# Designing a nanobody against a MoaD/ThiS family protein

The target is a MoaD/ThiS family protein from a Spirochaetota bacterium.

Target sequence: MQDLIKVYIELCGLSGYFSGETRISIRVSRNLASAVQEIRDLLQEKQIKTPYIMYVNDIFVQKISLDEGCTVSKGDVFKIMPVFSGG

Starting nanobody, numbered sequentially rather than by an antibody scheme: QVQLQESGGGSVQAGGSLTLSCAASGYTDSIVVTGWFRQAPGKENEGVAAIILSDGITTYADSVKGRFTISRDNAKDTVYLRMNSLKPEDTAIYYCASIGPELRSEKLYKYWGQGTQVTVSS

Predicted starting complex, target first:
């Protein structure tokens, strides 16, 4: 039995890769480090090449320890922020 | 809180080079990304280059790719923009700006320097 947790991804400036949607939902592992990697894998599958940073509930993911003690809660919001749109 | 100070601006002929520095002070351990932006007279502010300080991943505007290089010296809390093959259209005030660890508003870049002028004559 897998306990996948429903979370949201907010796509700041990247909605074109997701049919114009600015927020999507997915199911991820309960372990935070695993969930972050699963989301990175999704973004790579969508061929997003621009550098981005990720926030979980408005906190930069690298400032949240990615060890095995950190978990995902239902309804957590992962914000994907390109570092800037090249213009 | 963080303070940023740019330096290294000046005048140069087309084809020339300049290196800009962005020195950070205050609570510098909080800085996630440092970027360079520029504003030419009568134009909107535009992103030039950025570096994610934790892993060194960089990005560049298309107009500067291959000519500009952003780098960091974390021991000195300083980020550099080396600008080669400068063109008159690179003339602008250049600002460094930083992203913190918490997203407090819709503005991603919270801290800004005062700017340094770069003038490229043909």

All structures and binding effects described here are computed predictions, not experimental findings.

## The loops beside target Q62 and Y55

Round 1 makes the replacement D55L in the binder's CDR2, and the variant scores about level with the starting design. The aspartate has no lasting contact with the target, and the leucine only grazes target Q62, probably burying too little surface to matter. The starting design remains the template, the best design so far, on which each round builds.

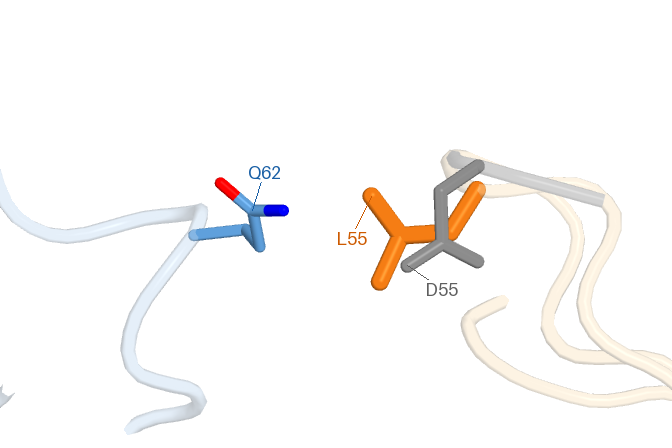
D55L near target Q62, with the old side chain in gray, the new one in orange and the target in blue. Here and below, any dashes link polar atoms that lie close in one sampled model; the text goes by what most predictions agree on, which may be fewer bonds.

Round 2 tries E102T in CDR3, which is expected neither to help nor to hurt. Both side chains merely brush target Y55 and D58, so the glutamate seems to contribute little in this design. Binder A50 loses contact with target V83, at no evident cost. The template keeps E102.

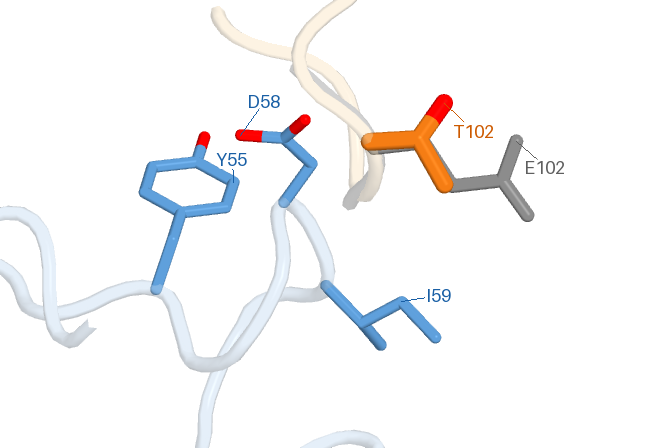
E102T with target Y55, D58 and I59.

In round 3, the CDR2 replacement S54F is predicted to boost binding. The small serine hardly reaches target Q62, whereas phenylalanine rests against it. Glutamine is polar, but its methylene groups and flat amide can lie against an aromatic ring, which plausibly explains the gain. F54 joins the template.

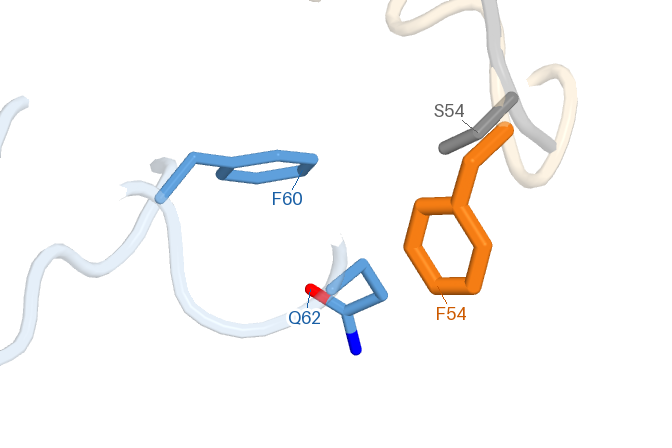
S54F with target F60 and Q62.

## Around target M81, V83 and F84

Round 4 introduces A50L in CDR2, and the variant is predicted to bind worse. Leucine meets the same target residues as alanine, V83 and F84, but the surroundings shift. Binder D55 gains a hydrogen bond to target Q62, and binder L108 reaches target I53 and Y55. Meanwhile, binder V32 and V33 lose target I53, and V33 also loses target V83. The extra bulk may push CDR1 off this hydrophobic surface. A50 stays.

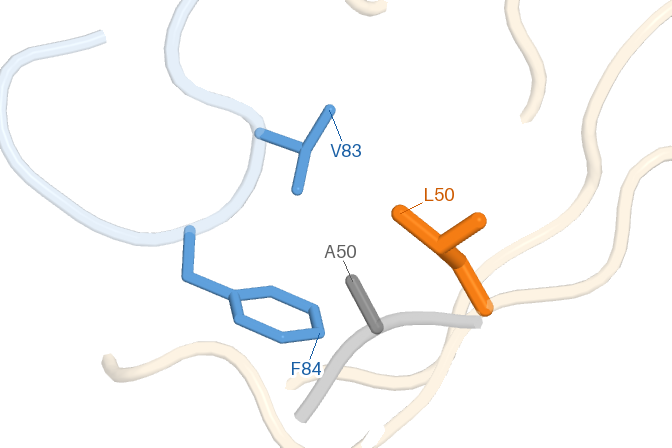
A50L with target V83 and F84.

The CDR3 replacement Y109I, in round 5, is expected to hurt severely. The template's tyrosine forms a hydrogen bond to the backbone of target V83, and isoleucine has neither its hydroxyl nor its reach. The variant cannot be placed reliably on the target, so its contacts are unknown. Y109 is retained.

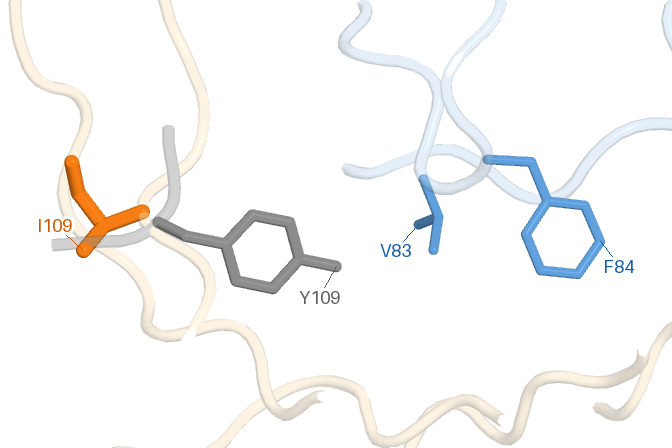
Y109I with target V83 and F84.

Round 6 combines I57V in CDR2 with Y109G and scores far below the template. Binder I57 normally lies against target P51, and valine is shorter, while glycine removes the side chain that bonds to target V83. Again no trustworthy binding arrangement emerges. Round 5 makes the missing tyrosine the likelier cause, but the two effects are not separated. Neither replacement is kept.

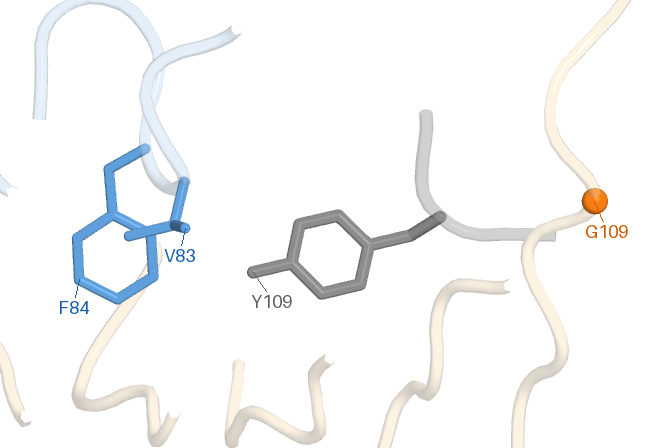
Y109G with target V83 and F84, the variant overlaid on the template's pose.

In round 7, E102S and L108N together are predicted to diminish binding. Serine, like glutamate, only skims target Y55 and D58. Asparagine still touches target M81, but a polar amide suits methionine less well than leucine does, and binder L103 loses its packing against target D58. Since threonine is tolerated at 102, suspicion falls on L108N, without proof. The template is unchanged.

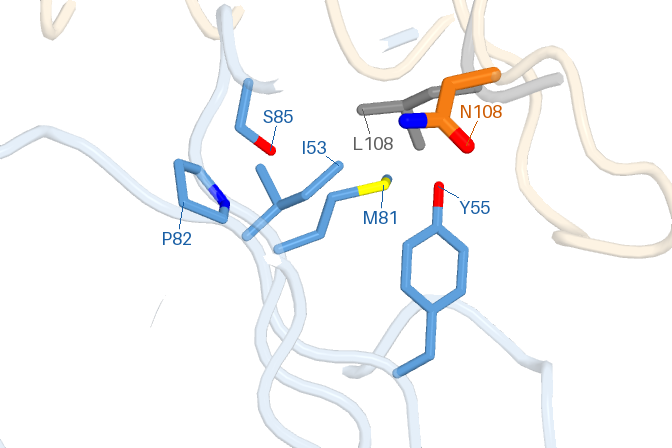
L108N with target I53, Y55, M81, P82 and S85.

Round 8, T59S in CDR2, leaves predicted binding about the same. Threonine touches target P51, V83 and F84, while serine, a methyl group smaller, reaches only P51. The lost contacts apparently add little, and the template keeps T59.

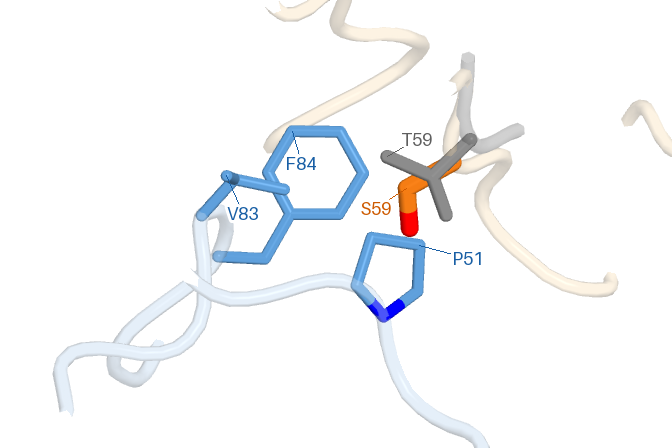
T59S with target P51, V83 and F84.

With Y109E, round 9 is predicted to bind much worse, and the complex cannot be modelled with confidence. A charged glutamate is unlikely to reproduce tyrosine's bond to the target V83 backbone, and it lacks the ring. Hydrophobic, tiny and acidic substitutes all fare badly, suggesting that Y109 anchors the binder, though hydroxyl and ring are never tested separately. Y109 stays.

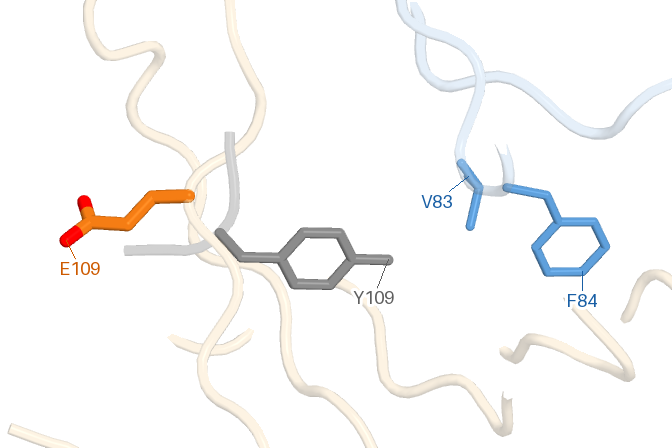
Y109E with target V83 and F84.

## The CDR2 backbone

Round 10 makes L53P, which is expected to hurt. Neither residue has a persistent target contact, but the neighboring binder I52 loses its hold on target I53. Proline restricts the backbone and has no amide hydrogen to donate, so it may distort the loop that presents I52. The template retains L53.

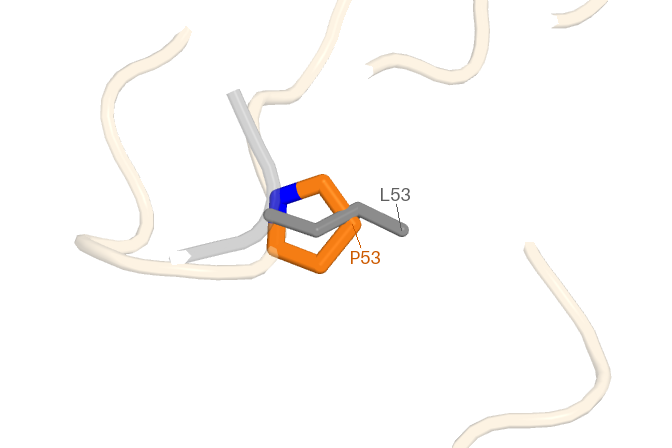
L53P, with no target residue close enough to be drawn.

T58P, in round 11, scores below the template. Threonine and proline both make only glancing contact with target P51, and the losses appear elsewhere: binder V32 leaves target I53, while binder V33 and I52 leave target V83. A backbone disturbance seems to spread across CDR1 and CDR2, so even a peripheral residue can matter. T58 stays.

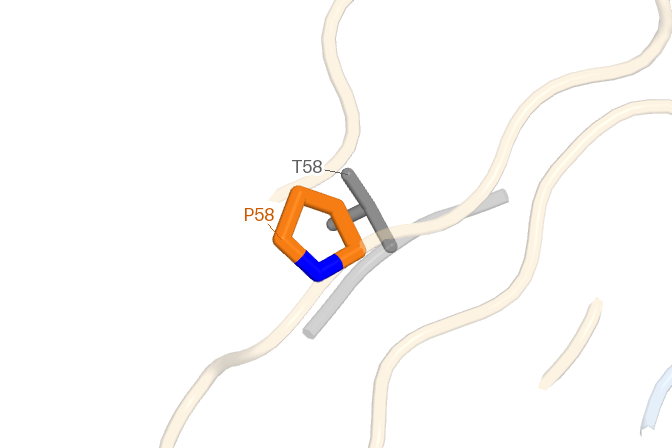
T58P, with no target residue near enough to appear.

## The target's strands and the loop from D58 to F60

Round 12 tests L103R in CDR3, and the replacement is predicted to diminish binding. Leucine lies against target Y55, D58, K79 and M81, and its backbone forms a hydrogen bond with that of D58. Arginine keeps Y55, K79 and M81 but loses both interactions with D58. It also brings a positive charge near target K79, which probably repels it. The template keeps L103.

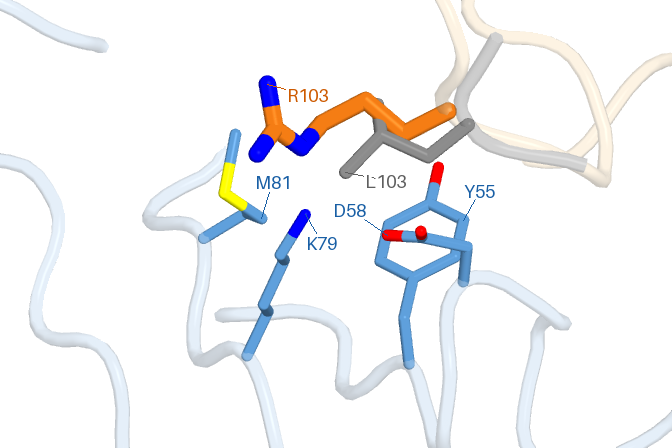
L103R with target Y55, D58, K79 and M81.

Round 13 pairs V32I in CDR1 with the reversion F54S, and the variant is predicted to bind worse. Isoleucine contacts target I53 and F60 just as valine does. Serine now forms a hydrogen bond to target Q62 in place of the ring's packing. Together with round 3, this suggests that the ring is worth more, although V32I may share in the loss. Both are discarded.

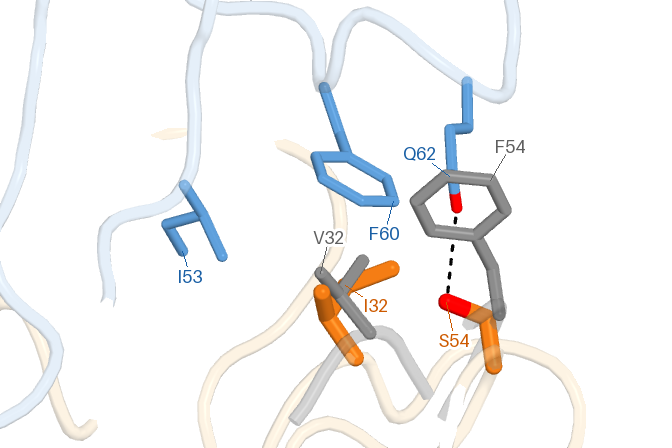
V32I and F54S with target I53, F60 and Q62.

In round 14, L103F and E106Y, both in CDR3, are together expected to help. Phenylalanine preserves leucine's contacts with target Y55, D58, K79 and M81, including the backbone bond to D58. Binder E106 has no regular partner, but tyrosine forms a hydrogen bond to target E10 and settles against target C12 and M81. Its hydroxyl suits the carboxylate, and its ring suits the sulfur-containing side chains. The new contacts arise at 106, but neither replacement is tested alone. Both enter the template.

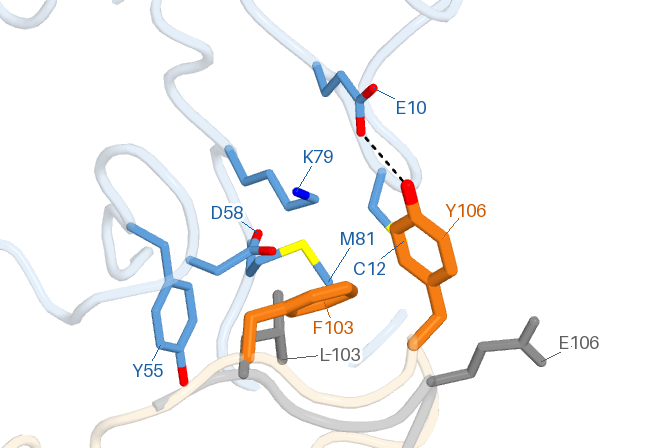
L103F and E106Y with target E10, C12, Y55, D58, K79 and M81.

Round 15 shortens two CDR3 side chains with E102D and L108V, and scores far below the template. In the current template E102 leans on target I59, a contact that aspartate loses. Valine still touches target M81. Binder P101 loses its backbone bond with target F60 and its contact with target K63, and binder F103 loses its backbone bond with target D58. CDR3 appears to peel away from the target loop, though which replacement is responsible is unclear. Neither is carried forward.

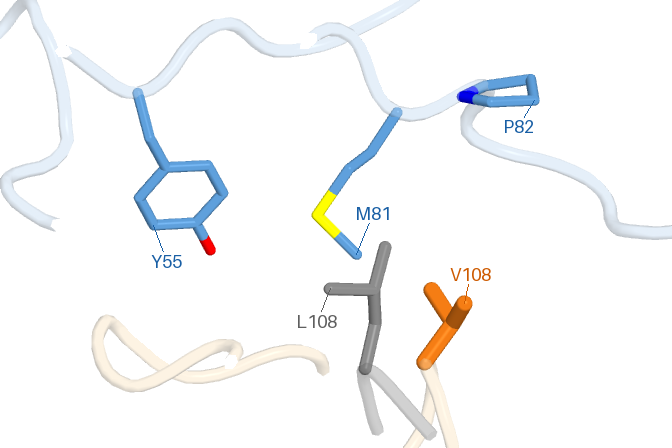
L108V with target Y55, M81 and P82.

F103W, in round 16, is expected to hurt. Tryptophan keeps all of phenylalanine's contacts, but binder Y106 loses its hydrogen bond to target E10 and its contact with target M81. The larger ring probably crowds the tyrosine, since both positions share M81. F103 remains.

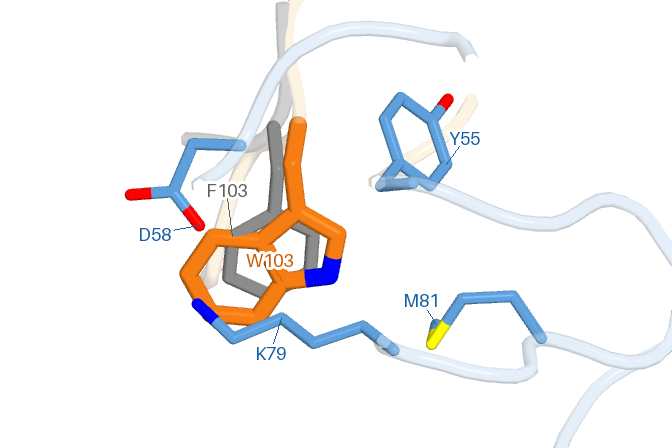
F103W with target Y55, D58, K79 and M81.

Round 17 combines D29N in CDR1 with Y106F and is predicted to bind worse. Position 29 bonds to target K63 through its backbone, and asparagine preserves that bond while removing a negative charge. Phenylalanine keeps target C12 but loses M81 and, lacking a hydroxyl, the bond to E10. This echoes round 16 and points to the tyrosine, although D29N may contribute. The template is unchanged.

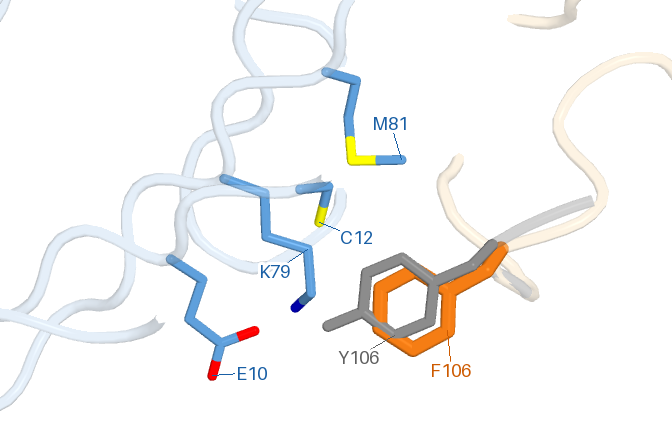
Y106F with target E10, C12, K79 and M81.

In round 18, the CDR3 replacement P101D is predicted to boost binding. Aspartate, like proline, makes a backbone hydrogen bond with target F60 and lies against target K63, while binder V32 loses target I53. These contacts do not explain the gain. A negative charge near the lysine may help, but no salt bridge is identified. D101 enters the template.

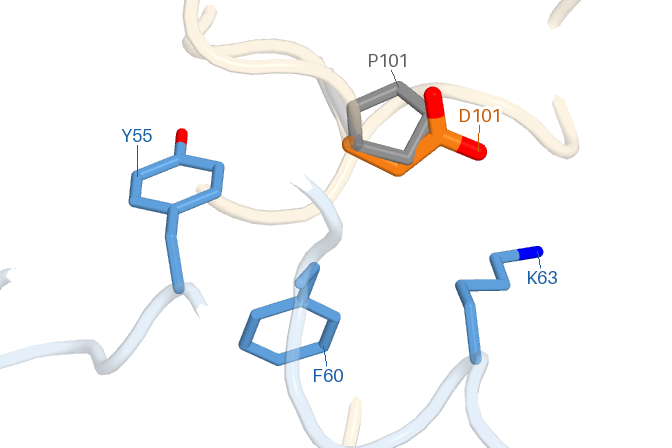
P101D with target Y55, F60 and K63.

## The whole interface

The best design overall carries S54F, P101D, L103F and E106Y. It is predicted to bind far better than the starting nanobody, and its modelled interface is moderately confident.

Final sequence: QVQLQESGGGSVQAGGSLTLSCAASGYTDSIVVTGWFRQAPGKENEGVAAIILFDGITTYADSVKGRFTISRDNAKDTVYLRMNSLKPEDTAIYYCASIGDEFRSYKLYKYWGQGTQVTVSS

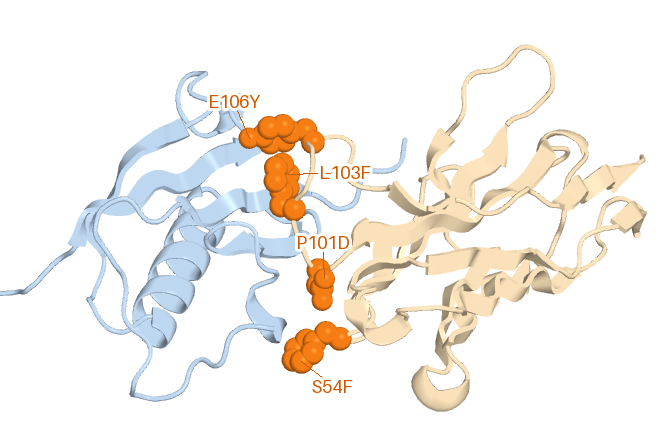
The final complex, with the target in pale blue, the binder in pale orange and the side chains that differ from the start as orange spheres.

The predictions favor a binder whose CDR3 carries much of the interface. Binder Y109 bonds to the target V83 backbone, and the backbones of binder residues 100, 101 and 103 bond to target Y55, F60 and D58, respectively. Around target M81, the favored set is a medium-sized hydrophobic residue such as phenylalanine at binder 103, a tyrosine at 106 that reaches target E10, and leucine at 108. Aspartate is preferred to proline at binder 101, beside target K63.

Outside CDR3, the predictions favor an aromatic ring at binder 54 against target Q62, and small alanine at 50. Binder V33 and I52 cover the hydrophobic target residues I53 and V83, while binder 55 and 59 tolerate the replacements tried.

The changes to avoid, according to the predictions, are loss of binder Y109, excess bulk at 50 or 103, positive charge beside target K79, proline at binder 53 or 58, and shortening binder 102 and 108 together.